# Minibinder variants against peptide deformylase

The target was peptide deformylase from Streptococcaceae.

Target sequence: MSAIKTITKASHLIDMNDIIREGHPTLRAVAQDVTFPLNEDDIILGEKMLQFLKNSQDPVTAEKMELRGGVGLAAPQLDISKRIIAVLIPNPEDKDGNPPKEAYALKEVMYNPRIIAHSVQDAALADGEGCLSVDRVVEGYVIRHSRVTIEYYDKNSDKKKLKLKGYQSIVVQHEIDHTNGIMFFDRINEKNPFEIKEGLLLIE

Starting binder sequence: RRLSPSERRRERRRERREEYAREYERLYREMQEARADYARSGSPDDLRRFERAYRRLFAAYLKKNLGQIS

In silico complex, binder last:
């Protein structure tokens, strides 16, 4: 049974057994565009991907299901070579521990996402990056565009345009890379992984 | 010590990750205790304590996973 048929079953919850690991050839493939209007399996897949991110961010559920926490997931990581990504970036509690007004800074499933414009300035997360498909720590600044304009389709097959900066920009670029067969460590300077070239924005 | 600037940044990053992991483990134990107390008593005070412990743990969980994107 294909990965998408397994994952889209009503009772299925995505877990770490669904996530393929470094060395699997699907992680290095260029994924196929989805067609519109979206078929039901692709819509359900997007919903399952968002549910996984929500479960991975809940300490009780993540412990019970033995999940690693994440803010993004790409269909290729599920052995599904389609240009589908999910992003779920929570807002922090206030300084007193009260929940935020809005739970998420970005909550979206994106179909056929692509970068249509980007800043000259580069950026990297100061703490580096990790990936659910990579079972080792890889040190270094992952060099990306500071700001991007992305174009994508939503679950209703509607075309959207979104300008991103900061953490959100990094996360979406990371997930789009998966659809192009690019792993985060491909963007680390091999000779000097913590080099700070002039103009690099380090995101704390 | 002869650490380069990049080596010093790497060491500080590792230290932060270890600190986040230790704080997460502490808060996890506190949350489990609060959950068990509420399960036994059903009292409003124990429910409030459980909710506070859960919120603290959730915030620490996110810090522990800093840099983990996908």

All structures and binding changes here were predicted by a computational model, and none was measured.

## Trial 1: R10A and Y61E

The predicted affinity conferred by R10A and Y61E trailed that of the starting design. R10, in the binder's first helix, had only grazed target E139 and F194. Y61, in the second helix, had hydrogen-bonded to the backbone of target S56 and G69 and rested against those residues, Q57 and P59. The variant could not be placed reliably on the target. Losing the aromatic ring was a plausible cause, but the two replacements were not separated.

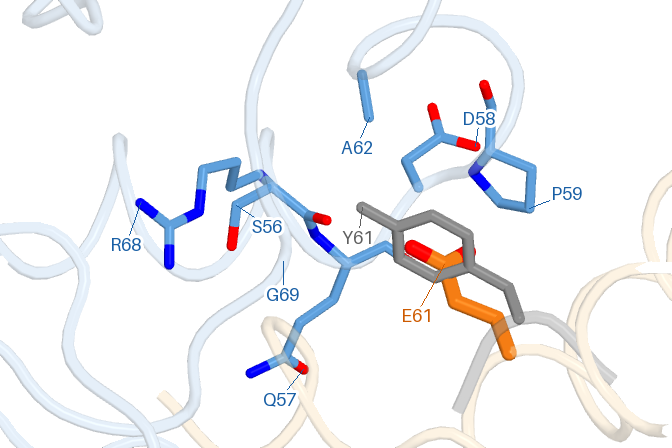
Y61E near target S56, Q57, P59 and G69, with the variant laid onto the earlier pose, the old side chain gray, the new one orange and target residues blue. The close-ups each come from a single predicted structure, whose polar contacts are dashed; the text goes by what most predictions agree on, which may be fewer bonds.

## Trial 2: R35L and G67E

R35L and G67E, when placed in the starting design, shifted predicted binding unfavorably. R35, in the first helix, had only brushed target V60, while G67, in the binder's C-terminal loop, had formed a backbone hydrogen bond with target G130. No dependable pose emerged. A charged side chain may have been hard to accommodate where the two backbones met, although R35L could also have contributed.

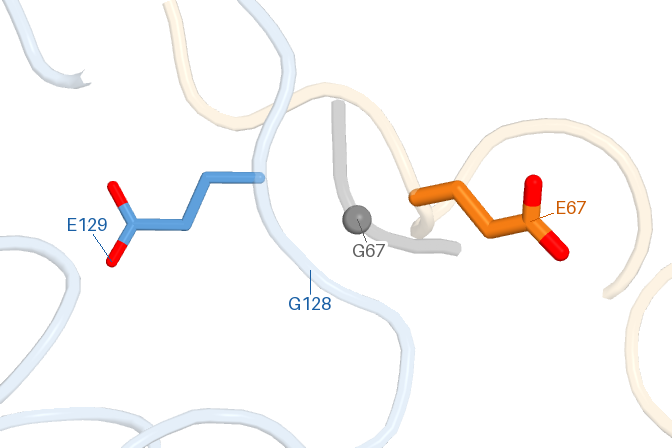
G67E beside target G128 and E129.

## Trial 3: Q68Y

The Q68Y variant was computed to be destabilizing for binding relative to the starting design. Q68, in the terminal loop, had hydrogen-bonded to target R68 and lain against target C131. The variant's pose was too uncertain to assign new contacts. A rigid, bulky ring may have fitted poorly in a space occupied by a flexible amide.

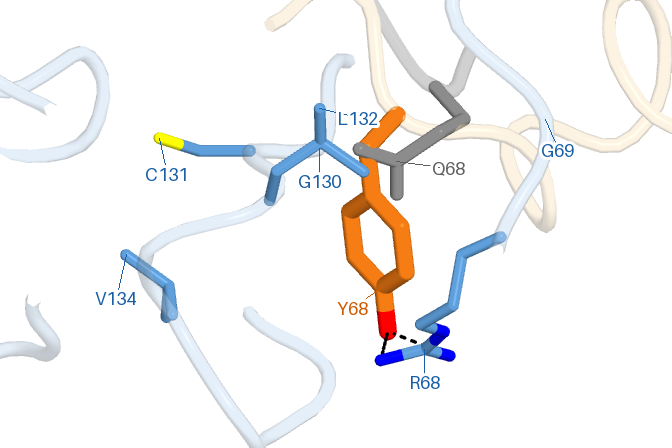
Q68Y among target R68, G130, C131 and L132.

## Trial 4: R17D and R55K

Predicted affinity after R17D and R55K was reduced from that of the starting design. R17, in the first helix, had formed a salt bridge with target E139. R55, in the second, had contacted target E93 and hydrogen-bonded to the backbone of target G97. Aspartate would be expected to repel E139, and lysine offers less hydrogen-bonding reach than arginine. With no trustworthy pose and two simultaneous replacements, neither explanation could be confirmed.

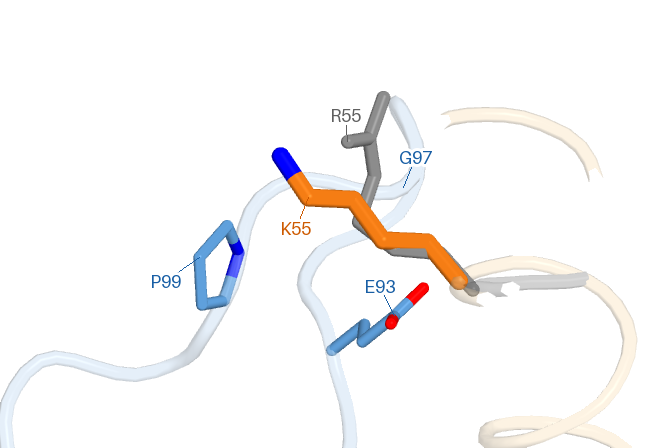
R55K near target E93, G97 and P99, with the variant laid onto the earlier pose.

## Trial 5: G67I

The modelled affinity conferred by G67I fell below that of the starting design, which remained the best design so far. Glycine had joined the binder's terminal loop to the backbone of target G130, whereas the isoleucine variant had no well-defined placement. Isoleucine branches next to the backbone and may have restricted the shape this loop needed.

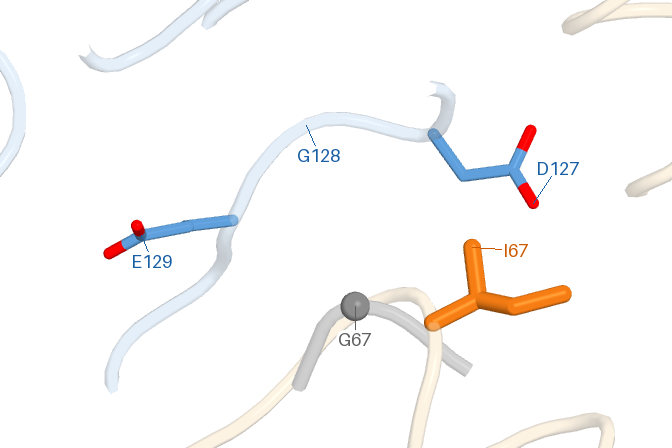
G67I beside target D127, G128 and E129.

## Trial 6: R13W

R13W, when placed in the starting design, shifted predicted binding favorably. R13, in the first helix, had lain against target D127, hydrogen-bonded to its backbone and formed a salt bridge with target E139. Tryptophan kept the hydrogen bond and spread across target D127, V137, E139 and F194. Nearby, binder R9 gained packing against target Y141 and F194, and binder S6 gained a hydrogen bond to target N192.

The indole's broad face and donor nitrogen apparently outweighed the loss of the E139 salt bridges from binder positions 13 and 17. R13W was carried forward.

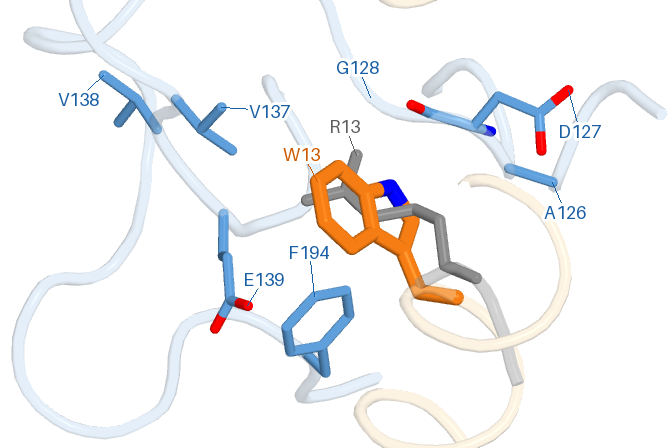
R13W among target D127, V137, E139 and F194.

## Trial 7: M31W and L66A

The variant with M31W and L66A was predicted to bind more stably than the best design so far. In the first helix, M31 had scarcely reached target V60, whereas tryptophan settled against it. In the terminal loop, position 66 exchanged a backbone hydrogen bond with target G130 for one with target Y167. Binder Y24 and Y54 gained contact with target P59 and V60, respectively, while binder R55 lost a salt bridge with target E93.

Better coverage of the nonpolar P59 and V60 patch may have helped, but the gain belonged to the pair. Both replacements were carried forward.

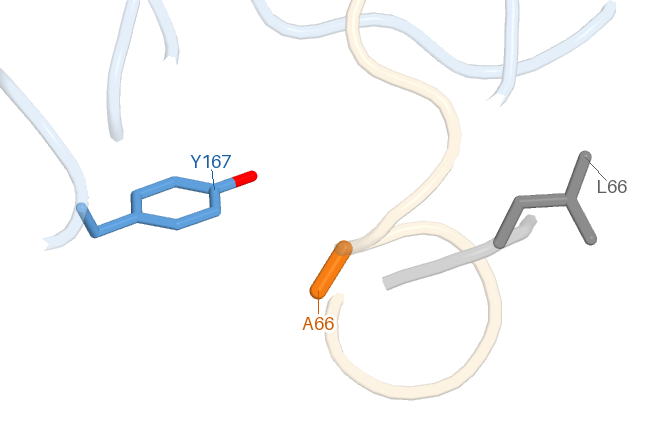
L66A beside target Y167, with the old binder laid onto the new pose.

## Trial 8: R9Y

Predicted affinity after R9Y was sharply reduced from that of the best design so far. R9, early in the first helix, had stretched across target Y141, F194 and I196 and hydrogen-bonded to the F194 backbone. Tyrosine still touched F194 and I196 but lost both Y141 and the hydrogen bond. The site seemed to need arginine's long, flexible chain and terminal donor group, which a phenol ring did not reproduce.

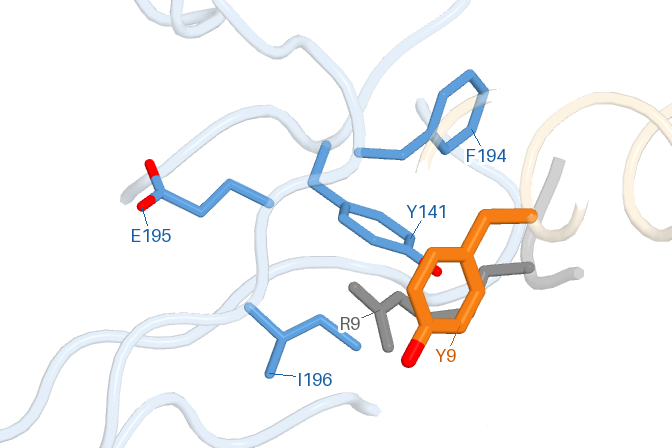
R9Y near target Y141, F194 and I196.

## Trial 9: G67N

The computed affinity conferred by G67N roughly equaled that of the best design so far. Asparagine preserved the loop's backbone hydrogen bond with target G130, touched target L125 and hydrogen-bonded to the backbone of target G128. Losses elsewhere, including the salt bridge from binder R16 to target E204, may have offset these additions.

Asparagine often tolerates glycine-like backbone shapes, which could distinguish it from glutamate and isoleucine, although those were tried in an earlier design. G67 was retained.

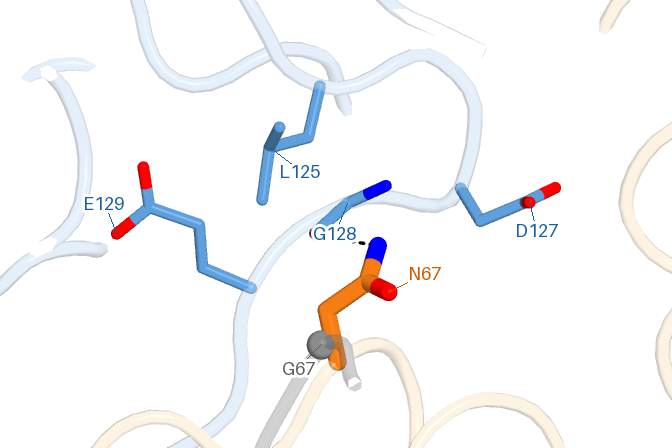
G67N near target L125, D127, G128 and E129.

## Trial 10: Q68V

Q68V, when placed in the best design so far, shifted predicted binding unfavorably. The loop glutamine had hydrogen-bonded to target R68 and the backbone of target C131 while lying along G130, C131 and L132. Valine kept only the G130 contact. Together with Q68Y, this suggested that the site preferred a slender side chain with a polar tip.

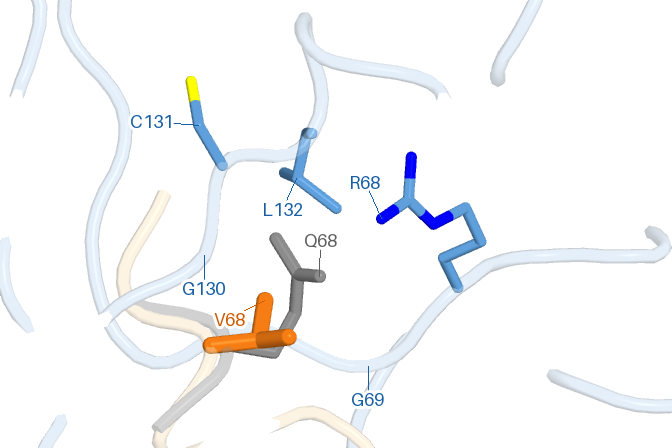
Q68V among target R68, G130, C131 and L132.

## Trial 11: R10F and L57R

The variant with R10F and L57R was computed to be strongly destabilizing for binding relative to the best design so far. In the first helix, F10 kept arginine's packing against target E139 and F194 but lost its salt bridge to E139, as did binder R14. In the second helix, R57 touched target P59, as leucine had. Weaker charge pairing at E139 or a new charge against the nonpolar proline could each have been costly, and the trial did not distinguish them.

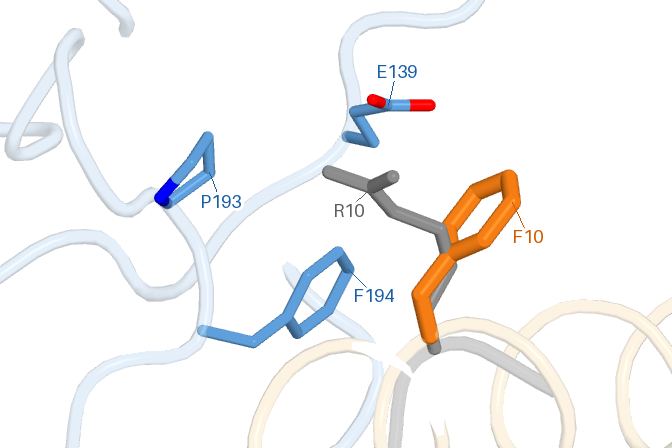
R10F beside target E139, P193 and F194.

## Trial 12: W13F and Y61E

Modelled affinity after W13F and Y61E was lower than that of the best design so far. Binder F13 still covered target D127, E139 and F194, but it no longer reached V137 and had no side-chain donor for the D127 backbone. Binder E61 gave up tyrosine's contacts with target S56, Q57 and P59, instead touching target R68 and hydrogen-bonding to the G69 backbone. The result was consistent with a need for the indole at position 13, though either replacement could have contributed.

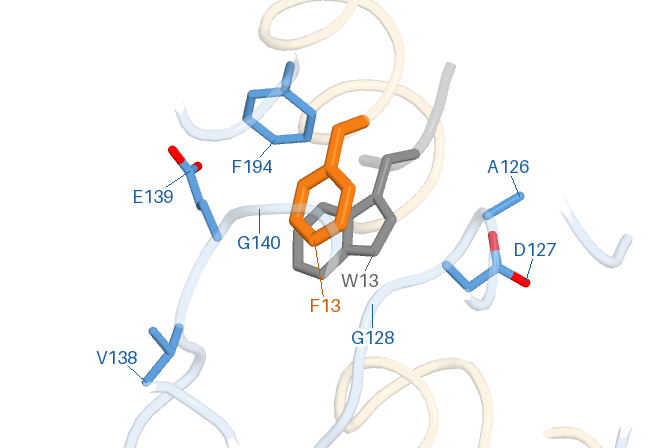
W13F near target D127, E139 and F194.

## Trial 13: Y54S

The predicted affinity conferred by Y54S far exceeded that of the best design so far. Y54, in the second helix, had hydrogen-bonded to target D58 and leaned on target V60, while serine sat against target P59. Binder W31 gained contact with P59, binder R35 with V60, and binder Y20 with target D127. Some contacts disappeared, including that of binder Y24 with P59.

Serine's own contact hardly explained so large a gain. Removing the bulky ring may have let the helices settle more comfortably around this target helix. Y54S was carried forward.

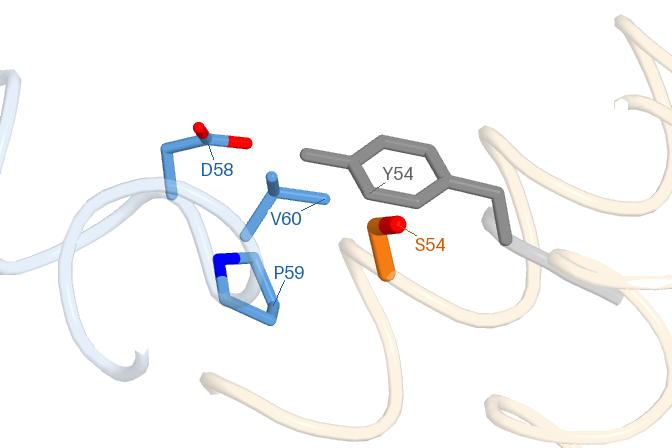
Y54S beside target D58, P59 and V60.

## Trial 14: F58H

The F58H variant was predicted to bind less stably than the best design so far. F58, in the second helix, had nestled among target Q57, G69, V71 and P90. Histidine hydrogen-bonded to the Q57 backbone and touched target P59, but lost the other contacts. The smaller, more polar ring probably suited the nonpolar V71 and P90 less well.

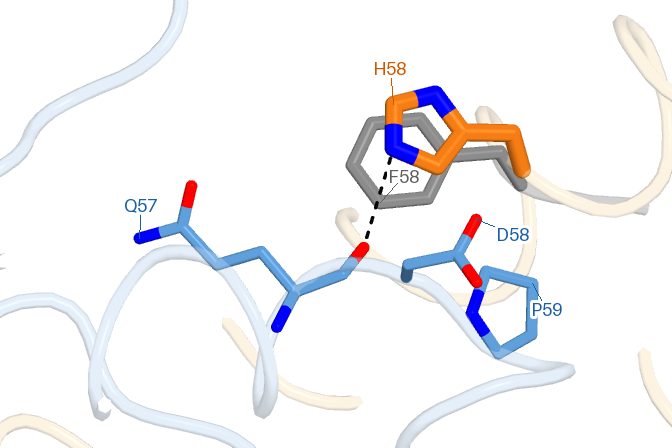
F58H near target Q57, D58 and P59, with the old binder laid onto the new pose.

## Trial 15: R16F

Predicted affinity after R16F was essentially unchanged from that of the best design so far. R16, in the first helix, had formed a salt bridge with target E204, whereas phenylalanine found no consistent partner. That bridge to the target's last residue apparently contributed little, as is common for exposed charge pairs. R16 was retained.

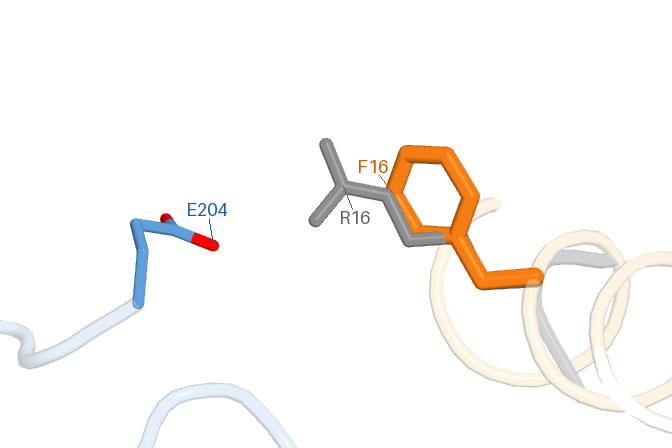
R16F near target E204.

## Trial 16: R35K and Y61E

The computed affinity conferred by R35K and Y61E about matched that of the best design so far. Binder R35 had touched target V60 and formed a salt bridge with target E63, while lysine only skimmed both. Binder E61 kept tyrosine's hydrogen bond to the backbone of target G69 but lost its packing against target R68 and G69. Binder G67 regained a backbone hydrogen bond with target G130.

The Y61 ring thus appeared dispensable here, and the earlier losses with Y61E may have reflected its partner replacements or the different parent designs. Neither replacement was kept.

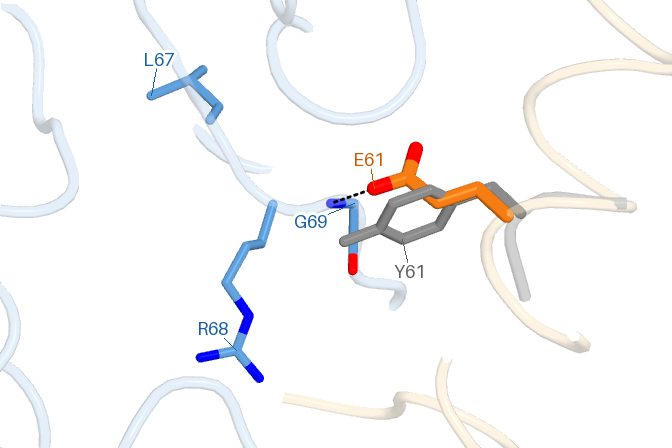
Y61E beside target L67, R68 and G69.

## The best design overall

The design from trial 13 carried R13W, M31W, Y54S and L66A. It was predicted to bind far better than the starting design, and its interface was modelled with confidence.

Final binder sequence: RRLSPSERRRERWRERREEYAREYERLYREWQEARADYARSGSPDDLRRFERASRRLFAAYLKKNAGQIS

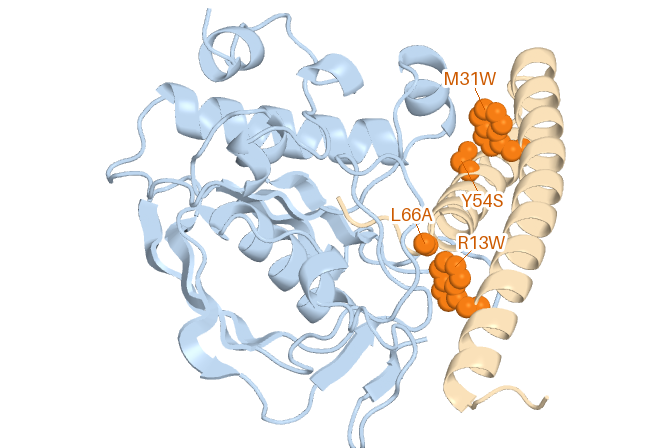
The whole final complex, with the target pale blue, the binder pale orange and side chains that differ from the start as orange spheres.

## What this target wants from a binder

Along the binder's first helix, the predictions favored side chains that combined packing with hydrogen bonds to the target backbone: arginine at position 9 for target F194 and tryptophan at 13 for target D127. Binder R10 and R14 complemented target E139, whereas the charge at binder position 16 was optional.

Around target P59 and V60, they favored a small serine over tyrosine at binder position 54, alongside W31 and L57. W31 was tested only together with A66. Phenylalanine at binder position 58 suited target V71 and P90.

In the terminal loop, they favored glycine or asparagine at 67 and glutamine at 68. Binder I69 and S70 bonded to the target backbone and reached target H174, but were never varied.

The predictions argued against tyrosine at 9, histidine at 58, isoleucine at 67, and tyrosine or valine at 68. Paired replacements gave less certain warnings against removing R10, shrinking W13, placing an acid at 17 or 67, and putting a charge at 57.